Any binder for this site on the TlpA family protein disulfide reductase from Flammeovirgaceae had to reconcile two kinds of chemistry. Tryptophan, proline and leucine offered nonpolar surface to bury, but among them lay arginines and lysines, whose charges are costly to remove from water.

The target sequence: MISLFFILNFSREAFPQPIPKEDSSFVFLNTNENLSTEKLLDHFKGNYIYIDFWATWCAPCLEEFQCHTSLQKLAEKYSIVLLHISLDREKHEKKWKKRINEYNLTGYHIRADWKLQKDLWKVIFQQESRPSLPRFILIGKNGELINYHTSRPSEIEKLENEINQLAELK

The starting design, a 75-residue minibinder: MDIEELLERAEEFEEEPENAEVEYEGETFILKDATPFEGDDENAFIGLLTLDGKDAELVPAKDFLEDQEELEEEQ

Structure prediction before any mutation:
Amino acid sequence: MISLFFILNFSREAFPQPIPKEDSSFVFLNTNENLSTEKLLDHFKGNYIYIDFWATWCAPCLEEFQCHTSLQKLAEKYSIVLLHISLDREKHEKKWKKRINEYNLTGYHIRADWKLQKDLWKVIFQQESRPSLPRFILIGKNGELINYHTSRPSEIEKLENEINQLAELK
Amino acid sequence: MDIEELLERAEEFEEEPENAEVEYEGETFILKDATPFEGDDENAFIGLLTLDGKDAELVPAKDFLEDQEELEEEQ
Repeated sequence: MISLFFILNFSREAFPQPIPKEDSSFVFLNTNENLSTEKLLDHFKGNYIYIDFWATWCAPCLEEFQCHTSLQKLAEKYSIVLLHISLDREKHEKKWKKRINEYNLTGYHIRADWKLQKDLWKVIFQQESRPSLPRFILIGKNGELINYHTSRPSEIEKLENEINQLAELK
Repeated sequence: MDIEELLERAEEFEEEPENAEVEYEGETFILKDATPFEGDDENAFIGLLTLDGKDAELVPAKDFLEDQEELEEEQ
């Protein structure tokens, strides 16, 4: 009775929170050992999600981050969740966070451990023989894969057109 | 060559990318990453950057290692 109430309160405080509408620049998600692609996307159900796949060693990924301000404004306009998934290893966690701060990458952040990377490969990349980074994916409100090659931030007008087509399907 | 050896190469030559050059499917890349796995090395990803730094590719470790073995057999 009392212990159940405390468990719920403490558990809620230990888990990632949704990004507030105000400028809470970065939300780091806990990747605990049982996180799967499905569970990750379920966390955001009810929202459109724009996912970027990147790594600190990926020069073309870093180039796209220079357009992040435009992406952020677009996401705010259409109430789209920004989810940044890094494929960096644990030993590079400091470099990963340094890049996030350097480019002011607002949104949700997860560094995918090997189990999550394996699951991402199975669910998202399995039909590609030679996928590349950066990779941008649009997820629907029910967790469905809408576009797994959506336009990148440097192509902001094309991206907005793609998003507008979703609004017309209401 | 195995994934632990690939990891060591990527880490030793971060500052000197020409020392991390590898061939894969007839093209030359800079080896940037090999995701460590506990007992599942063949399902890891190998991170490759083109020499001009304009394209980054993910390659399943299994495919990469098979390609490397074919290169060794041709010698």

All structures and outcomes described here were computed, and none was measured at the bench.

Incorporating P36L/L49M did not alter predicted affinity. The binder's loop residue P36 had rested against target R89, which leucine only grazed. On strand 3, methionine stayed at the fringe of target A59 and P60, much as leucine had. The starting design remained the current lead.

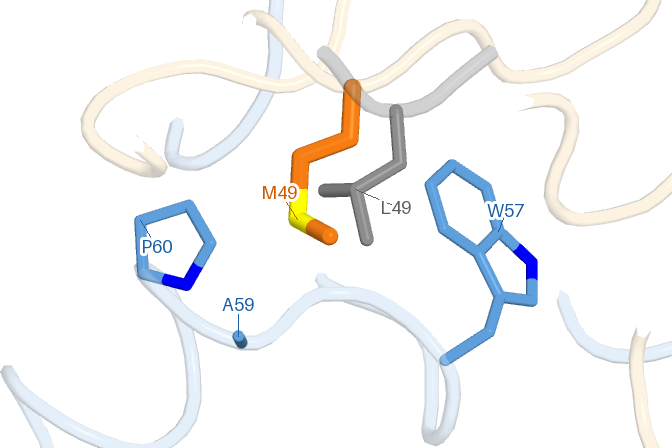
L49M beside target W57, A59 and P60, with the old side chain in gray, the new one in orange and target residues in blue. Each close-up shows one of several predicted models, with close polar atoms joined by dashes; the text counts only contacts that most of the models share.

Given A34D/F45Y, predicted binding dropped. The new aspartate on strand 2 met target W57 and paired with K95, while the tyrosine on strand 3 kept target W121 and traded Q117 for W114. The binder shifted, and its E11 lost salt bridges to target R89 and K91. Those losses may have outweighed the gains, though neither edit could be blamed alone.

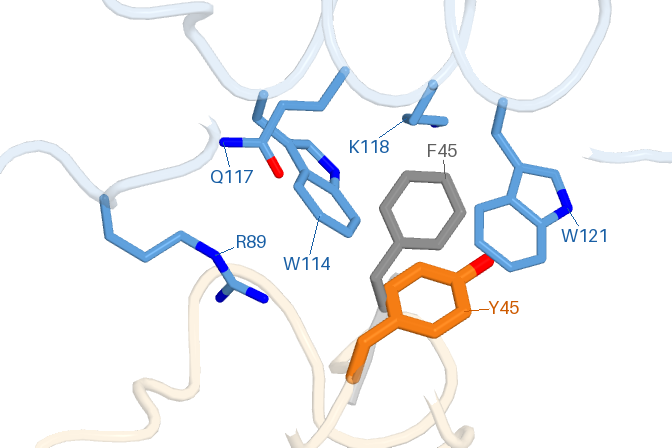
F45Y among target R89, W114, Q117, K118 and W121.

The modeled complex suggested that L49F/K54R loosened binding relative to the current lead. Phenylalanine settled against target W57, and the loop arginine reached target E155 and R152, meeting an opposite charge and a like one. The binder moved, pulling its A56 off target C58 and P60 and its D40 off target K118. Larger groups at the rim apparently won their contacts at the expense of existing ones.

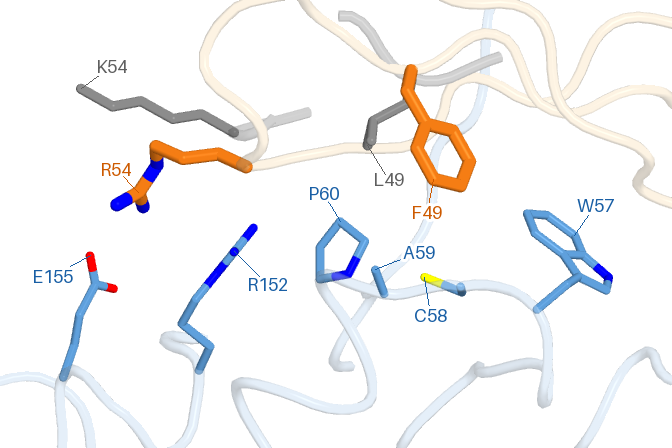
K54R and L49F near target W57, P60, R152 and E155, with the old binder overlaid on the new pose.

In the current lead, E11Q/E14P/L58A seemed highly unfavorable to predicted binding, and the binder could no longer be placed reliably. Helix 1 lost the charge that had paired with target R89 and K91, and its hydrogen-bond partner for target H92 became a helix-breaking proline. On strand 4, alanine removed most of a side chain that had lain against target W57 and L133. Any of these could have contributed.

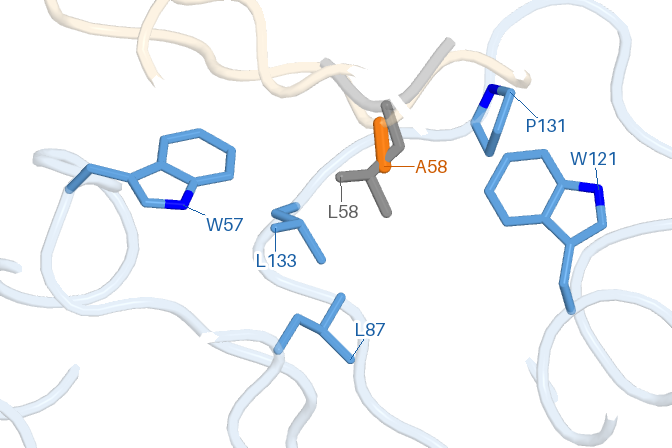
L58A among target W57, L87, W121, P131 and L133.

Introducing L7S/L58V left computed affinity about the same. Valine preserved the packing against target W57 and L133 and the backbone hydrogen bond to P131, so a smaller branched hydrocarbon appeared sufficient here. Binder L7 had only skimmed target R89, leaving serine little to lose.

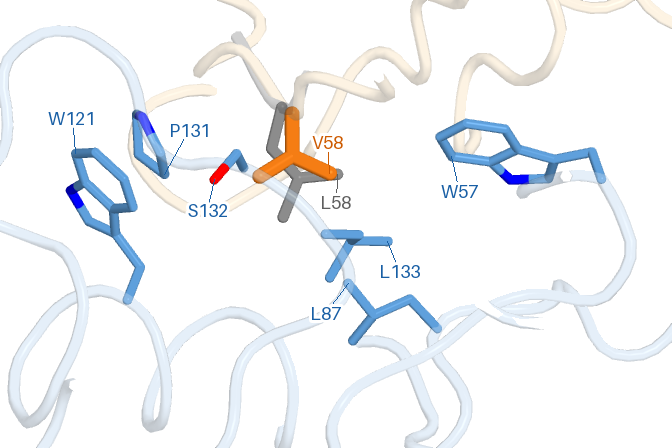
L58V with target W57, P131, S132 and L133.

With E14L/L48F/D55S, modeled binding stayed level. Leucine gave up the hydrogen bond from binder E14 to target H92, which suggested that this bond was dispensable. The phenylalanine and serine remained peripheral, near target W57 and P60 respectively.

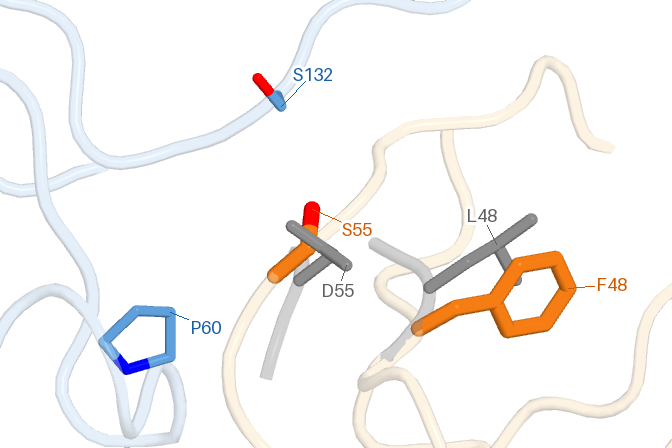
D55S and L48F, shown with target P60 and S132.

Modeling indicated that E38Y/F45W/L58F greatly loosened binding, leaving no trustworthy arrangement of the complex. Binder F45 had already fitted against target Q117 and W121, and binder L58 against target W57 and L133, whereas binder E38 had hardly reached target W114. Enlarging both packed residues may have overcrowded the interface, but the edits were not separated.

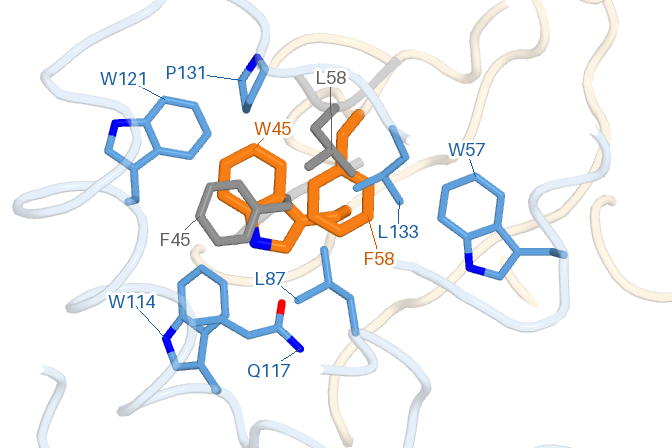
L58F and F45W among target W57, Q117, W121 and L133.

D40E/L49F appeared strongly unfavorable in the prediction, which gave no dependable binding pose. Glutamate kept the charge that binder D40 had offered target K118, at a longer reach. Phenylalanine at binder position 49 had now featured in two setbacks while methionine was tolerated, hinting that a rigid ring fitted poorly beside target W57, A59 and P60.

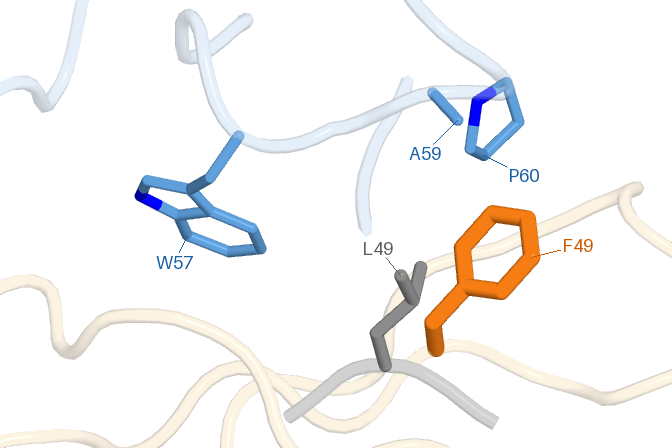
L49F next to target W57, A59 and P60.

Incorporating E11Y/N43W/G53L sharply reduced predicted affinity, and the binder's placement became uncertain. Tyrosine could not reproduce the salt bridges to target R89 and K91. The other edits put bulk into loops, one beside target K118 and one near target A59 and P60, where glycine may have allowed a tight turn. Lost charge, crowding and backbone strain were all plausible causes.

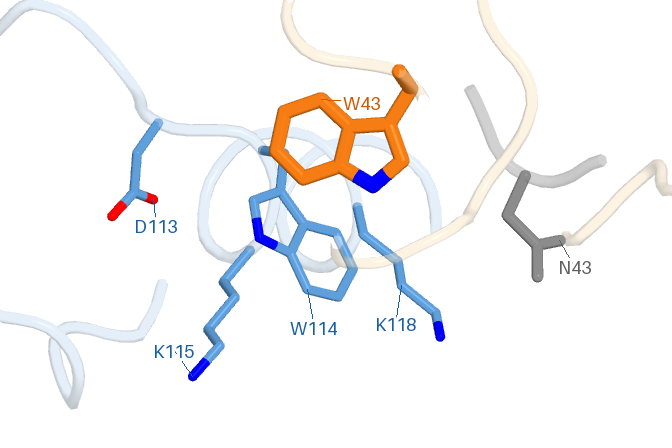
N43W near target D113, W114, K115 and K118, with the mutant overlaid on the earlier design's pose.

Computed binding fell with E11I/A34D/P60T. Isoleucine abandoned target R89 and K91, and threonine lost the contact between the binder's strand 4 proline and target W121. The new aspartate met target W57 and hydrogen-bonded to H92, but binder D33 and D40 lost their salt bridges. As before, A34D accompanied a loss of ion pairs without being shown to cause it.

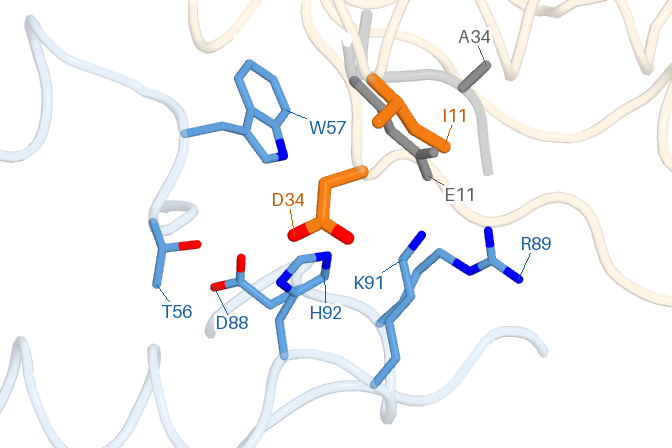
A34D and E11I near target W57, R89, K91 and H92, with the old binder overlaid on the new pose.

The modeled complex suggested that E14A/D40Y did not change binding. Neither new residue held a steady contact, so the hydrogen bond to target H92 and the salt bridge to target K118 both disappeared. They were presumably worth little, as is common when water competes for polar groups.

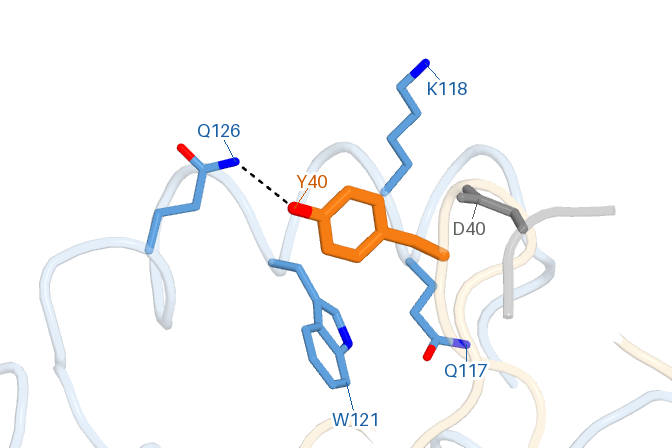
D40Y near target Q117, K118, W121 and Q126, with the old binder overlaid on the new pose.

T35N/E57Y seemed favorable to predicted binding. On strand 2, threonine had made only glancing contact, whereas asparagine lay against target R89 and hydrogen-bonded to Q117 and the backbone of L87. On strand 4, tyrosine surrendered a salt bridge to target R130 but packed against both R130 and S132. An aromatic face can suit arginine without the cost of dehydrating a carboxylate, although either edit might have supplied the gain. Both were carried forward in what became the current lead.

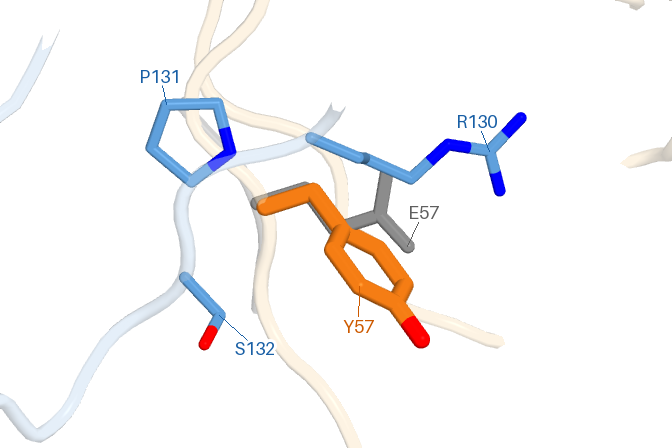
E57Y beside target R130, P131 and S132.

Adding D33I/A56S/L58T greatly reduced expected affinity. Isoleucine still touched target R89, but lost the salt bridge to it and the contact with target W57. Strand 4 kept its backbone hydrogen bonds to target L133 and P131, and serine even added a bond to L133. However, serine no longer packed against target C58 and P60, and threonine relinquished W57, L87 and L133 on the target. Since the similarly shaped valine had been tolerated, threonine's polarity was a reasonable suspect.

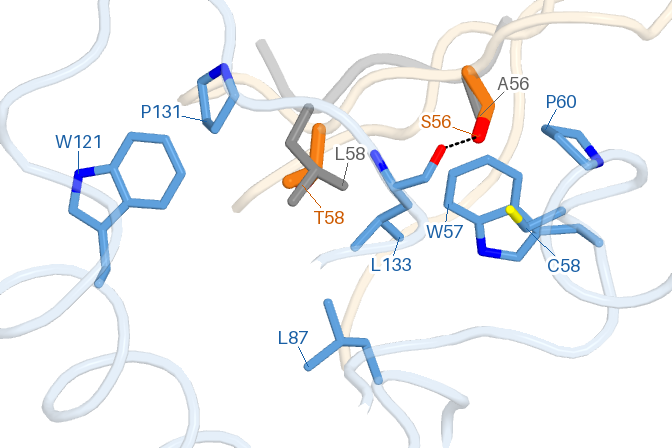
A56S and L58T among target W57, C58, P60, P131 and L133.

Given K32A/D55K, predicted binding held steady. Alanine still met target W57, suggesting that the long lysine was unnecessary. The charge reversal fell on a loop position that only brushed target P60, and neither edit was adopted from this mutant.

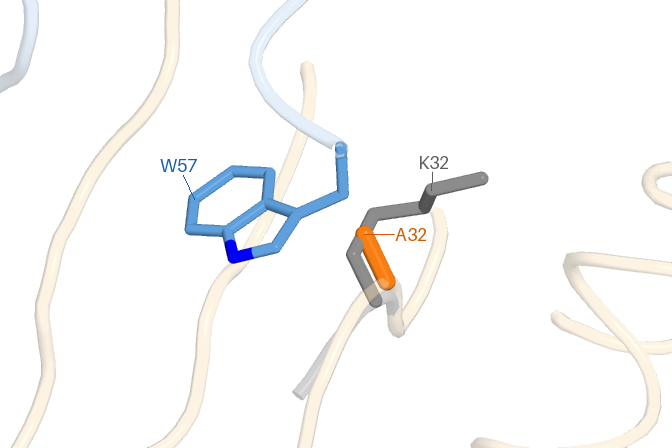
K32A against target W57.

The model indicated that E14D/Y57E loosened binding greatly against the current lead. Binder position 14 had no stable contact before or after, which pointed to the loss of tyrosine. Glutamate restored the salt bridge to target R130 but gave up S132, so the ring's packing appeared more valuable than the ion pair.

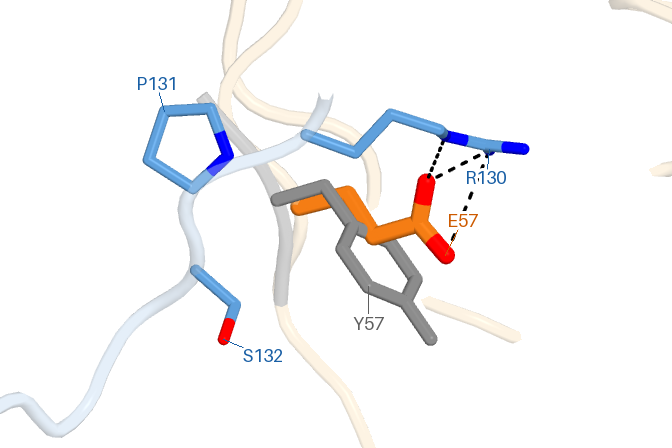
Y57E beside target R130, P131 and S132.

E38Y/D40N/L49A seemed inconsequential for computed binding. In the current lead, binder E38 had packed against and hydrogen-bonded to target W114, binder D40 had paired with target K118, and binder L49 had skirted target W57. None of the replacements kept a lasting contact, implying that these positions carried little of the load.

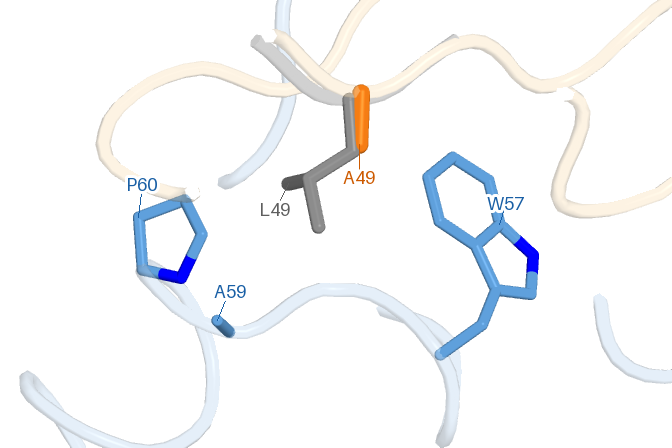
L49A near target W57, A59 and P60.

Incorporating E14D/K32A/F45Y boosted predicted affinity. Aspartate packed against and hydrogen-bonded to target H92, and alanine retained target W57. Tyrosine lost the contact with target L87 but kept W121 and gained a hydrogen bond to Q117, a plausible match for a partly polar patch. Binder F13 also reached target W57, and binder A34 formed a backbone hydrogen bond to target R89. Each edit had appeared earlier in a neutral or poorer mutant, so context probably mattered and none earned sole credit. All three entered the current lead.

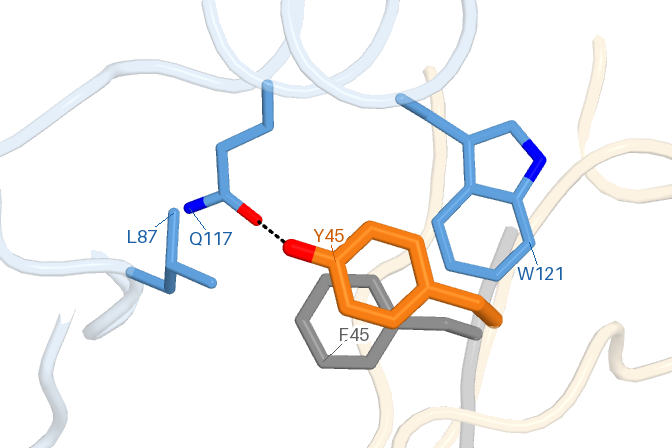
F45Y among target L87, Q117 and W121.

With D14Q/P36I/Y57D, modeled binding dropped steeply. Glutamine stayed against target H92 without the hydrogen bond, and isoleucine lost the proline's faint contacts with target R89 and W114. Aspartate formed a salt bridge to target R130 but did not cover S132. This echoed the glutamate result and again suggested that an acid was a poor substitute for the tyrosine.

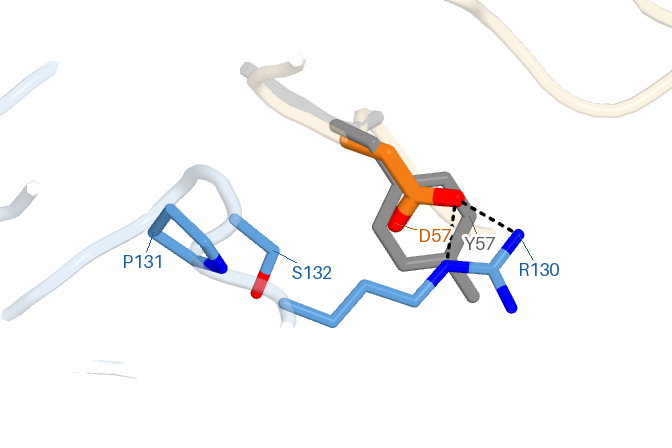
Y57D beside target R130, P131 and S132.

The best design overall carried E14D/K32A/T35N/F45Y/E57Y. It was predicted to bind far better than the starting design, with a confidently modeled interface.

Its sequence: MDIEELLERAEEFDEEPENAEVEYEGETFILADANPFEGDDENAYIGLLTLDGKDAYLVPAKDFLEDQEELEEEQ

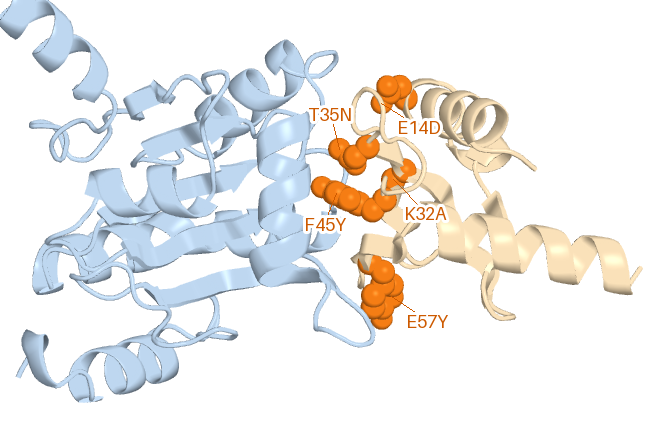
The whole final complex, with the target in pale blue, the binder in pale orange and side chains that differ from the start as orange spheres.

The predictions favored a binder whose strand 4 paired, backbone to backbone, with target P131 and L133 while presenting nonpolar side chains to target W57. That meant alanine at binder position 56 and leucine or valine at 58. Mutants with alanine, threonine or phenylalanine at 58 fared badly, although always alongside other edits. Between these positions, binder Y57 against target R130 and S132 was preferred to either acid.

Around this core, the favored binder offered N35 and Y45 to target Q117, Y45 and P60 to target W121, and D14 to target H92. Binder E11 and D33 supplied negative charge to the target's R89 and K91 patch, and every mutant replacing either did worse, whereas the charges at binder positions 32, 38, 40 and 55 appeared expendable. With less certainty, the predictions argued against aspartate at binder position 34, phenylalanine at 49 and added bulk at 43 or 53, and against gaining peripheral salt bridges at the price of shifting the binder.